# Mutations in a two-helix minibinder against an actinomycete transcriptional regulator

A lone tryptophan, the only one in the target sequence, marks one end of the binding site on this transcriptional regulator from Actinomycetes. Acidic residues sit beside it, and beyond them runs a largely helical surface rich in alanine, valine and leucine. The binder is a 66-residue minibinder that lays two helices against this surface.

Target sequence, possibly one domain of the full protein: MDESQEYTRYRQDAAVLAEIGRFLGPQVTRLTVRLSRDLAGTAIAAWERDEEGEVGRETPEQARVRDRAASLALIGLAVSDRGVASGDEVVVELDVTEVAAALLAAYDEDVIPLES

Starting binder sequence: MSAEEIREFIEVLRTLYDLIQEELEESLAKEISSSDERRRRRVAIILLERLTRLIQKLERRLAELQ

Predicted starting complex, target first:
């Protein structure tokens, strides 16, 4: 997988994180989210890629995107460990770090769109 | 967002900041940490910085609306 494809995937992960943040909403009345099968699968896949570690040269924008993808991977771990299937969705309770990451992705002006 | 919605969001973000800060302090007090715990610490530090910046942006936007 080349570097360009890797950062394209990170941008997709960041957009998924933002979608989760929008489900929570700015008032955050609950920490439990219902994720579609596709979103849950994407989060789990981000965790399974095991992409932590040092990277070579990257722009500040690339670093922000990679950090957001790493945050989705934390949600993927939560889904894998404590998600409960409910029809075509997965129900999972998020902790405060996971909630904050999702809200920042959704409501920070620097959110990277899913595709373009 | 309305000014009321912005105020409410700022309160949520401050609450999240305080809770994350508390969890980070508890984690740093431990001398034994796993790879996953160190990853969560790094994420938490980044999130605290981003929360601060977002709150500042929202406060500026609120001032412009008033």
């Amino acid at each position: 997988m080349d570097e360009s494809q890797e950062y394209t995937r990170y941008r997709q992960d960041a957009a998924v994180l933002a979608e989760i943040g929008r489900f929570l909403g700015p008032q955050v009345t609950r920490l439990t989210v219902r994720l579609s099968r596709d979103l849950a699968g994407t989060a789990i896949a981000a965790w399974e890629r095991d992409e932590e570690g040092e990277v070579g040269r990257e722009t500040p924008e690339q670093a922000r995107v990679r950090d957001r993808a790493a945050s989705l991977a934390l949600i993927g771990l939560a889904v894998s460990d404590r998600g409960v299937a409910s029809g075509d969705e997965v129900v999972v309770e998020l902790d405060v770090t996971e909630v904050a990451a999702a809200l920042l992705a959704a409501y920070d002006e620097d959110v990277i769109p899913l595709e373009s | 967002m309305s000014a009321e919605e912005i105020r409410e969001f700022i309160e949520v973000l401050r609450t999240l900041y305080d809770l994350i800060q508390e969890e980070l302090e508890e984690s740093l007090a431990k001398e034994i940490s796993s790879s996953d715990e160190r990853r969560r610490r790094r994420v938490a530090i980044i999130l605290l910085e981003r929360l601060t910046r977002l709150i500042q942006k929202l406060e500026r936007r609120l001032a412009e609306l008033q």

All structures and changes in binding described here are computed, and none has been checked by experiment.

In the starting model, binder helix 1 meets the target loop at Pro26 to Val28 and the helix beginning at Val96. Binder helix 2 runs from target Trp47 past Leu74 to Leu104 and Asp108. Each step mutates the running best, initially the starting design, and its mutations are carried forward only if predicted binding improves. Mutated residues always belong to the binder.

## The hydrophobic centre and its surroundings

Step 1 introduces Glu11→Ser/Leu51→Ser/Arg61→Glu. On helix 2, Leu51 rests against target Leu104 and Arg61 forms a salt bridge with target Glu109, while Glu11 on helix 1 has no stable partner. For this variant, the predicted affinity declines. Ser51 still meets Leu104, but Ser11 and Glu61 make no lasting contact, and binder Lys57 loses its bridge to target Asp108. A smaller, polar side chain against leucine and a charge reversal near acidic residues are both plausible costs.

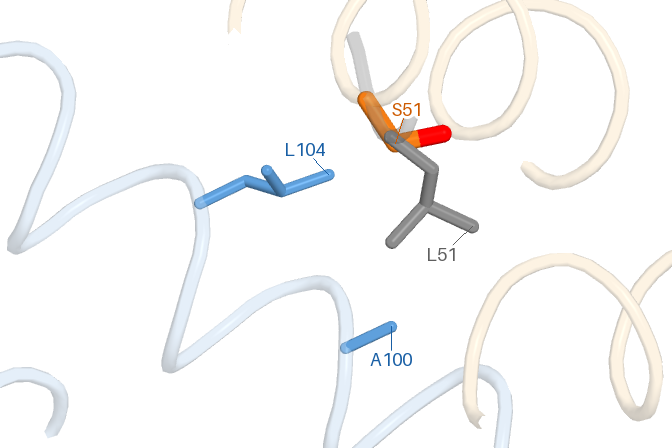
Leu51→Ser beside target Ala100 and Leu104, with the old side chain in gray, the new one in orange and target residues in blue. Throughout, dashed lines are the polar contacts of just the one model drawn; only those that persist from model to model count as bonds in the text.

Step 2 makes Leu16→Phe on helix 1, where the leucine lies against target Val96, Val99 and Ala100. The binder with this mutation is predicted to be weaker than the running best. The ring keeps those partners and adds target Leu103, while binder Val12 loses target Val28. The contacts do not clearly explain the decline, although the larger ring may disturb nearby packing.

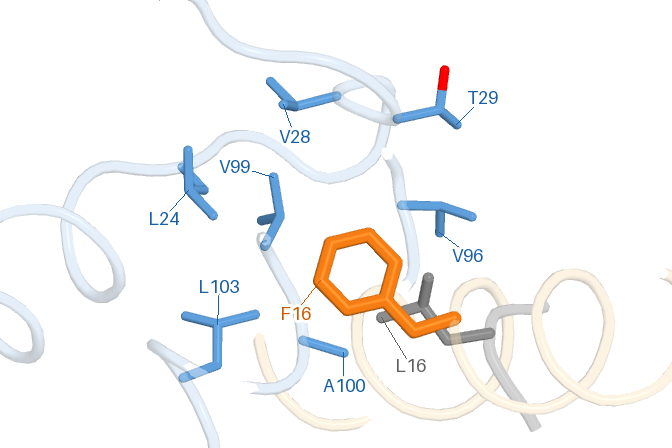
Leu16→Phe among target Val28, Val96, Val99, Ala100 and Leu103.

Step 3 combines Leu16→Tyr/Leu47→Met/Leu54→Glu. Leu16 occupies the same patch, and on helix 2, Leu47 touches target Thr97, Ala101 and Leu104 while Leu54 touches target Leu104 and Tyr107. After these mutations, the binder is expected to bind more loosely. Tyr16 hydrogen-bonds to the backbone of target Gln27 and Met47 stays against the target helix, but Glu54 holds neither former partner. Losing that hydrophobic contact may contribute, though its effect is not isolated.

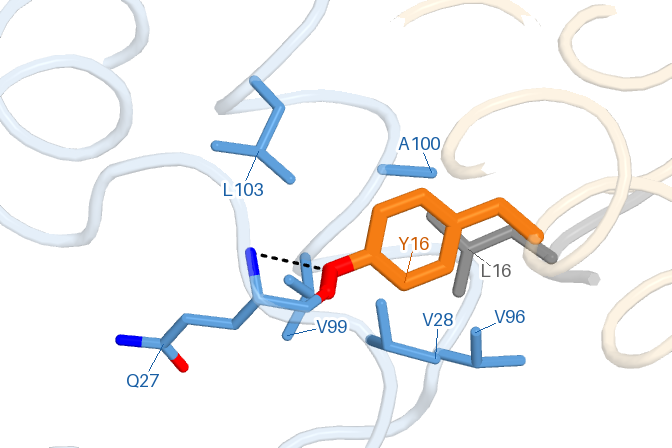
Leu16→Tyr with target Gln27, Val28, Ala100 and Leu103.

## The Trp47 end of the site

Step 4 tests Asp36→Ala, early in helix 2, where the aspartate leans on target Trp47. In this variant, the modelled interaction with the target is preserved. Alanine also reaches Trp47, which suggests that the contact does not need a carboxylate. The starting design remains the running best.

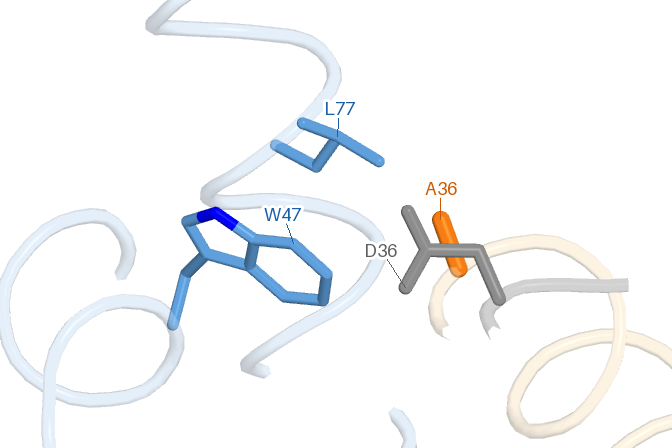
Asp36→Ala near target Trp47 and Leu77.

Step 5 introduces Ser35→Arg/Arg39→Leu/Ala44→Ser on helix 2. Of the old residues, only Arg39 engages the target, lying against Trp47 and pairing with Glu52. If these mutations are made, binding is predicted to be better, and all three enter the running best.

Arg35 hydrogen-bonds to the backbone of target Trp47 and Asp50, Leu39 sits on target Ala73, and Ser44 grazes target Thr97. Binder Arg38 now meets target Glu52, and binder Arg42 pairs with Asp50, while binder Leu16 trades target Val96 and Val99 for Val28. Leucine may suit the nonpolar surface while neighbouring arginines take over the acidic loop, but this step cannot credit any single mutation.

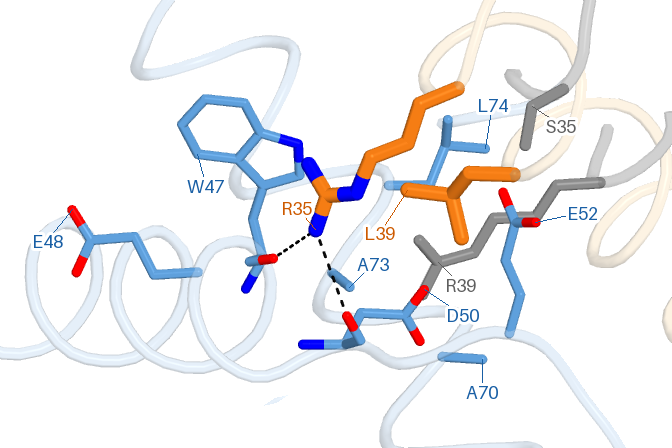
Arg39→Leu and Ser35→Arg with target Trp47, Asp50, Glu52 and Ala73.

## The polar rim

Step 6 makes Lys57→Arg late in helix 2, where the lysine now forms a salt bridge with target Glu109. The computed affinity shows no departure from the running best. Arginine keeps the bridge and also touches target Leu114, so either positive side chain appears to serve.

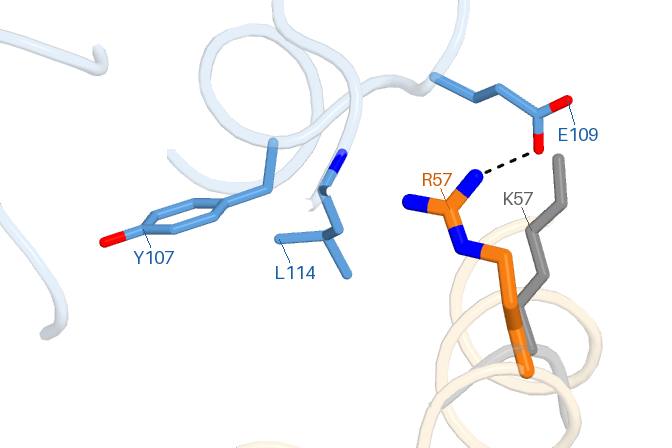
Lys57→Arg near target Tyr107, Glu109 and Leu114.

Step 7 tests Glu8→Arg on helix 1. The glutamate hydrogen-bonds to target Gln27 in the starting design but has no stable partner in the running best. For this variant, the predicted affinity holds steady. Arg8 is equally unengaged, which probably explains why the charge reversal is tolerated.

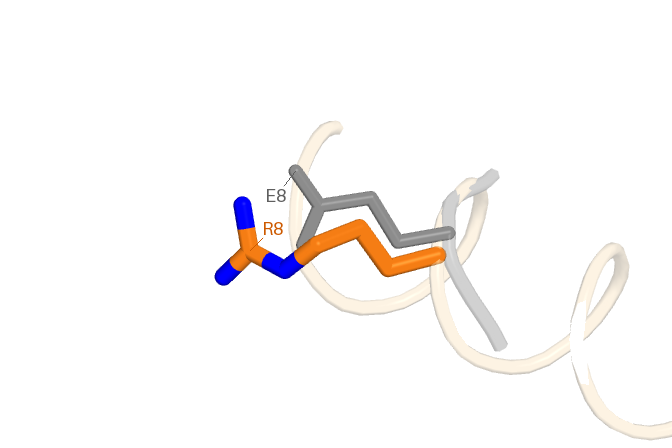
Glu8→Arg, with no target residue close enough to be drawn.

## The target-facing sides of both helices

Step 8 combines Leu13→Gly/Leu16→Val/Leu39→Thr. Leu13 brushes target Leu104, Leu16 contacts target Val28 and Ala100, and Leu39 covers target Ala73. The binder with these mutations is predicted to be far weaker than the running best. Gly13 has no contact, Val16 touches target Val28 and Val96, and Thr39 leaves Ala73 for target Trp47 and a hydrogen bond to Asp50. Binder Phe9 and Leu19 also lose packing. Removing three leucines probably thins the hydrophobic interface, and glycine may destabilize helix 1.

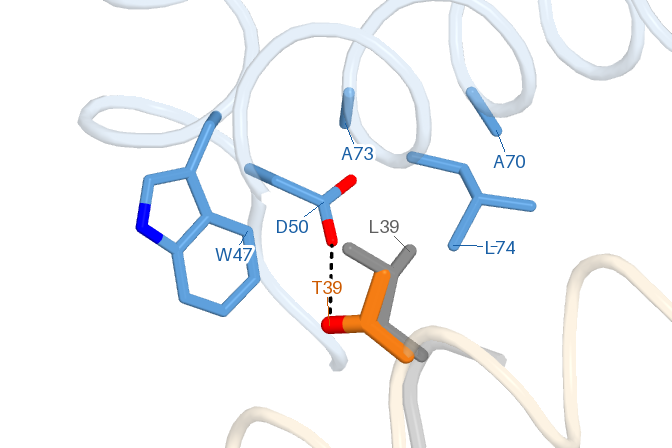
Leu39→Thr with target Trp47, Asp50 and Ala73.

Step 9 introduces Glu23→Trp/Leu47→Ile/Arg50→Met. Glu23 on helix 1 hydrogen-bonds to target Thr97, Leu47 contacts target Ala100, Ala101 and Leu104, and Arg50 on helix 2 lies on Leu104 and pairs with target Asp108. After these mutations, the binder is expected to bind as before. Trp23 finds no partner, Ile47 meets target Thr97, Ala100 and Ala101, and Met50 meets target Leu104 and Ala105. The lost polar bonds may be offset by reduced repulsion, since the old glutamate sits near target Asp95 and the old arginine near target Arg68.

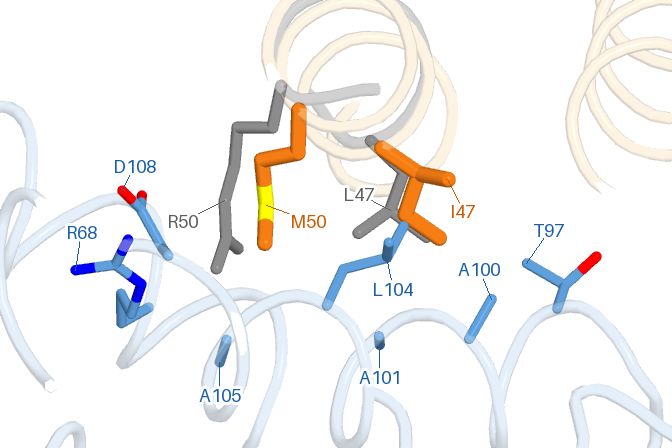
Leu47→Ile and Arg50→Met with target Arg68, Thr97, Ala101, Leu104 and Asp108.

Step 10 makes Phe9→Leu/Glu22→Ala/Arg61→Lys. On helix 1, Phe9 touches target Tyr107 and Glu22 has no partner, while Arg61 now hydrogen-bonds to the backbone of target Glu115. In this variant, the computed strength of the interaction is preserved. Leu9 and Ala22 make no lasting contact, and Lys61 rests on target Leu114. The lost peripheral contacts seem to contribute little.

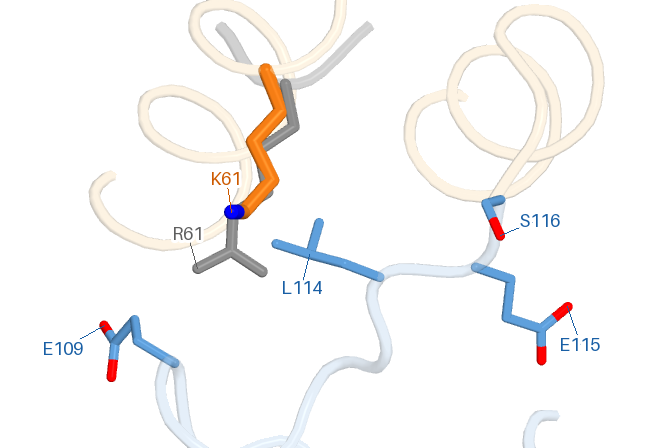
Arg61→Lys near target Glu109, Leu114 and Glu115.

Step 11 combines Phe9→Trp/Leu16→Glu/Val43→Ile. Phe9 meets target Tyr107, Leu16 meets target Val28 and Ala100, and Val43 on helix 2 fits against target Ala70, Ser71 and Leu74. If these mutations are made, binding is predicted to be far poorer. Trp9 shifts to target Pro26 and Ile112, Ile43 keeps the valine's partners, and Glu16 retains only Val28. A carboxylate in a nonpolar patch is a likely cause, because it sheds water without gaining a countercharge, although the two bulkier residues may contribute.

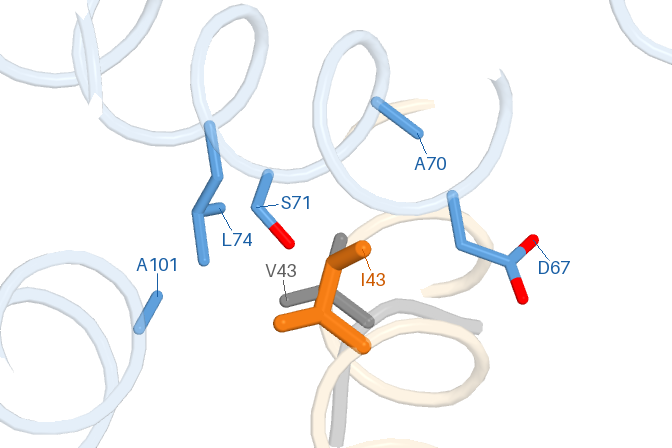
Val43→Ile against target Ala70, Ser71 and Leu74.

Step 12 introduces Arg35→Ser/Leu39→Ile/Leu51→Lys. Arg35 bonds to the backbone of target Trp47 and Asp50, and the leucines contact target Ala73 and Leu104, respectively. The computed affinity shows a large decline from the running best. Ser35 only grazes Trp47, Ile39 moves to target Leu74, and Lys51 lets go of Leu104. A charge at hydrophobic position 51 may be costly, as may a β-branched side chain at 39, a feature shared with step 8.

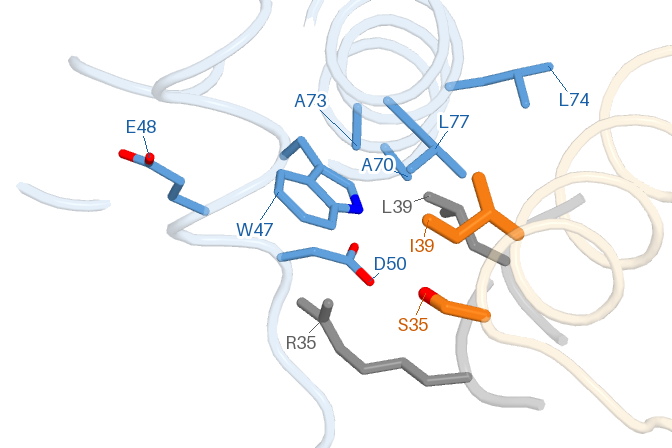
Leu39→Ile and Arg35→Ser with target Trp47, Asp50, Ala73 and Leu74.

## The two ends of helix 2

Step 13 tests Arg61→Ile, replacing the side chain that bonds to the backbone of target Glu115. For this variant, the predicted affinity is essentially unchanged. Ile61 lies against target Leu114, so a nonpolar contact can apparently stand in for the hydrogen bond.

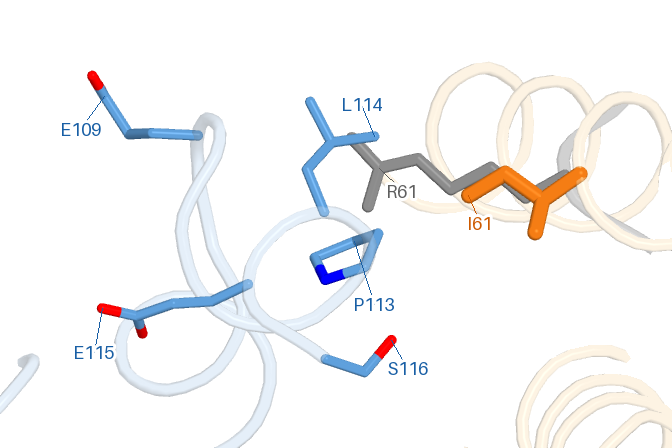
Arg61→Ile near target Pro113, Leu114 and Glu115.

Step 14 makes Arg35→Ser alone, removing the hydrogen-bond donor to the backbone of target Trp47 and Asp50. The binder with this reversion is predicted to be comparable to the running best. Ser35 merely brushes target Glu52. This suggests that the gain in step 5 owes more to Leu39, Ser44 or both, and the loss in step 12 more to Ile39, Lys51 or both.

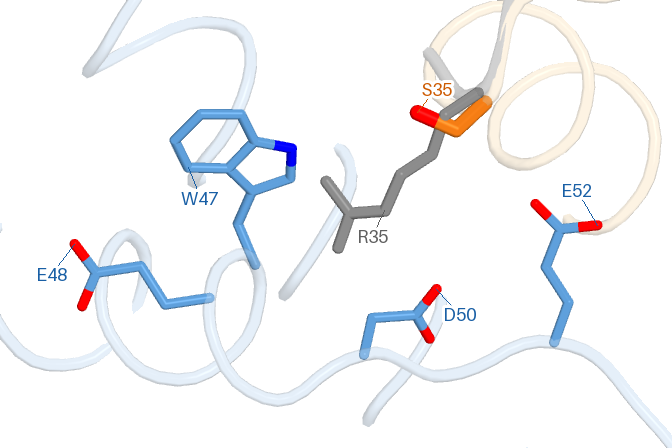
Arg35→Ser with target Trp47, Asp50 and Glu52.

Step 15 introduces Arg61→Phe, again at the contact with the backbone of target Glu115. After this mutation, the binder is expected to bind much as before. Phe61 touches target Leu114, and binder Leu54 gains target Ile112. Added contacts at this edge appear to bring little benefit.

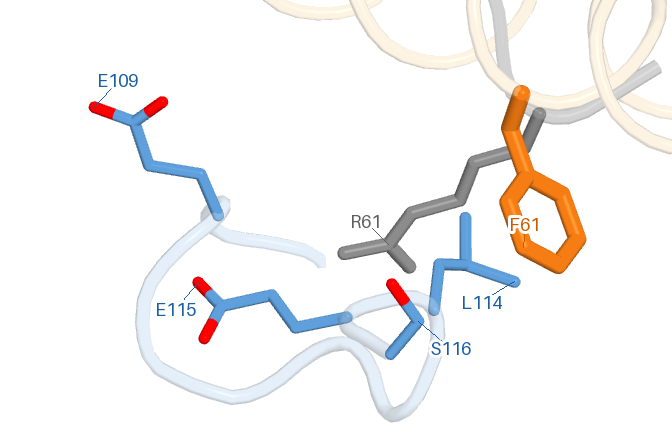
Arg61→Phe near target Glu109, Leu114 and Glu115.

Step 16 tests Arg35→Ile, where the arginine bonds to target Trp47 and Asp50. In this variant, the modelled interaction keeps its strength. Ile35 has only a glancing contact with target Glu52, again suggesting that this design can spare those hydrogen bonds. The step 5 design remains the running best.

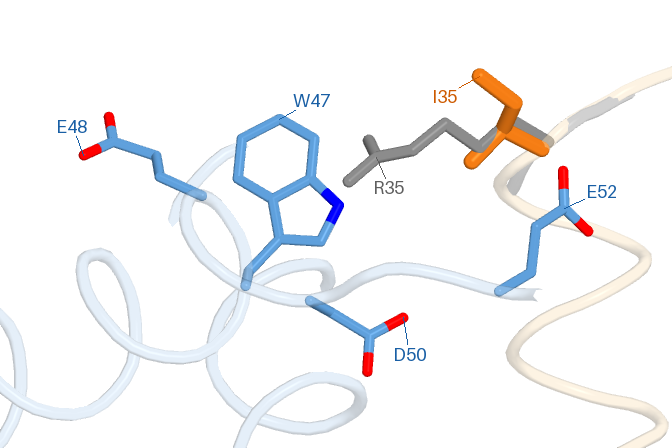
Arg35→Ile with target Trp47, Asp50 and Glu52.

## The surfaces around Ala100 and Trp47

Step 17 applies Leu16→Phe to the step 5 design, in which the leucine touches target Val28 and Ala100. If the mutation is made here, binding is predicted to be better, and Phe16 joins the running best. The ring spans target Gln27, Val28, Val96, Val99, Ala100 and Leu103, and binder Ile20 regains target Thr97. The same mutation is unfavorable in step 2, so its effect depends on the rest of the binder. The step 5 mutations may shift helix 1 enough to leave a space that phenylalanine fills better than leucine.

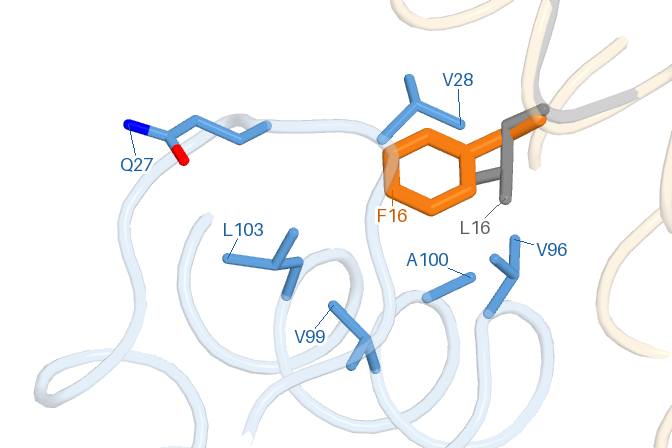
Leu16→Phe among target Gln27, Val28, Val96, Val99, Ala100 and Leu103.

Step 18 makes Arg35→Asn, with the arginine still bonded to the backbone of target Trp47 and Asp50. The computed affinity shows a decline from the running best. Asn35 has no stable partner. The lost bonds are an incomplete explanation, because serine and isoleucine also lose them and are tolerated, albeit in the design without Phe16.

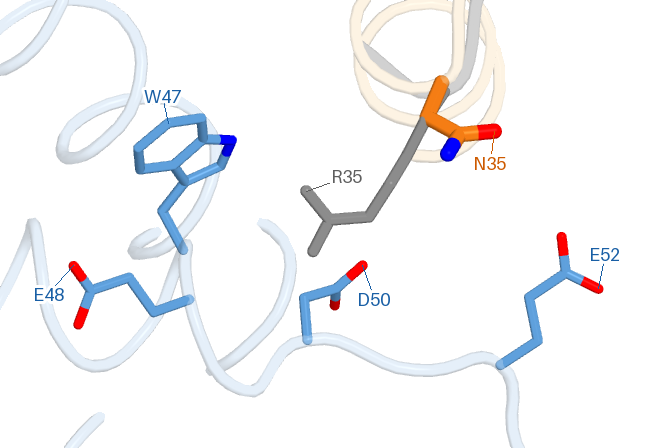
Arg35→Asn with target Trp47, Asp50 and Glu52.

Step 19 tests Leu51→Phe, where the leucine rests on target Leu104. For this variant, the predicted affinity holds steady. Phe51 keeps Leu104 and adds target Ala100, which suggests room for a larger hydrophobic side chain but no clear advantage.

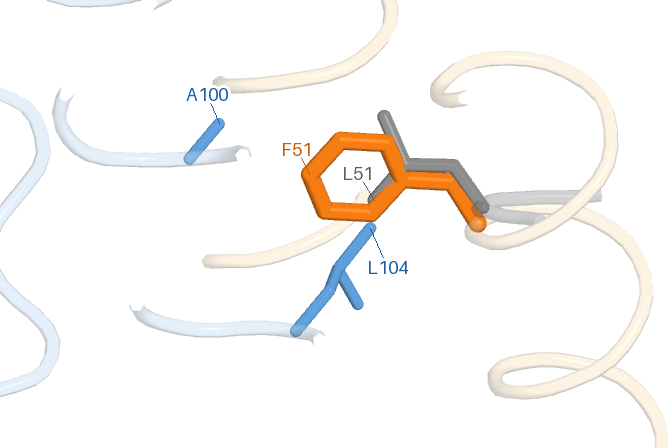
Leu51→Phe beside target Ala100 and Leu104.

## The interface as a whole

The best design overall is that of step 17. It carries Leu16→Phe/Ser35→Arg/Arg39→Leu/Ala44→Ser and is predicted to bind far better than the starting design.

Final binder sequence: MSAEEIREFIEVLRTFYDLIQEELEESLAKEISSRDERLRRRVSIILLERLTRLIQKLERRLAELQ

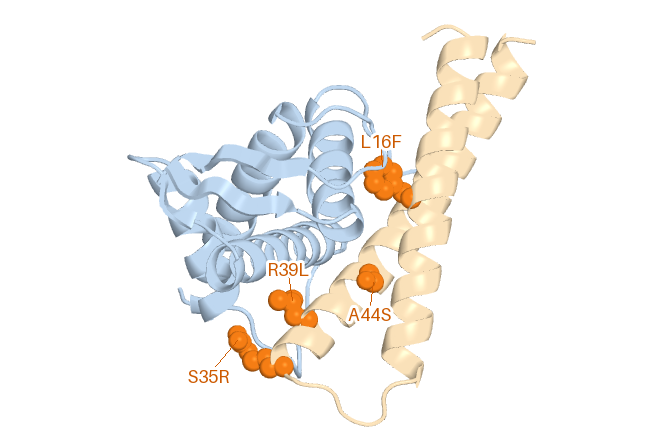
The whole final complex, with the target in pale blue, the binder in pale orange and side chains that differ from the start as orange spheres.

The predictions favor a hydrophobic centre bordered by positive charges. Binder position 16 does best with a large nonpolar side chain between target Val28 and Ala100, with phenylalanine surpassing leucine only once the step 5 mutations are present. On helix 2, the favored design places Leu39 on target Ala73, Val43 against target Ala70 and Leu74, and Leu47 and Leu51 on target Leu104, with phenylalanine also accepted at 51. Binder Arg38, Arg40, Arg42 and Arg50 pair with the target's acidic residues, although none is tested alone.

Binder Arg35 is worth keeping near target Trp47, since no replacement improves the prediction and asparagine worsens it. Rim positions 8, 57 and 61 tolerate every single mutation tried. The predictions disfavor variants with small or polar residues at 16, polar or charged residues at 51 or 54, β-branched residues at 39, or glycine at 13, though each of these cautions rests on mutations made in combination.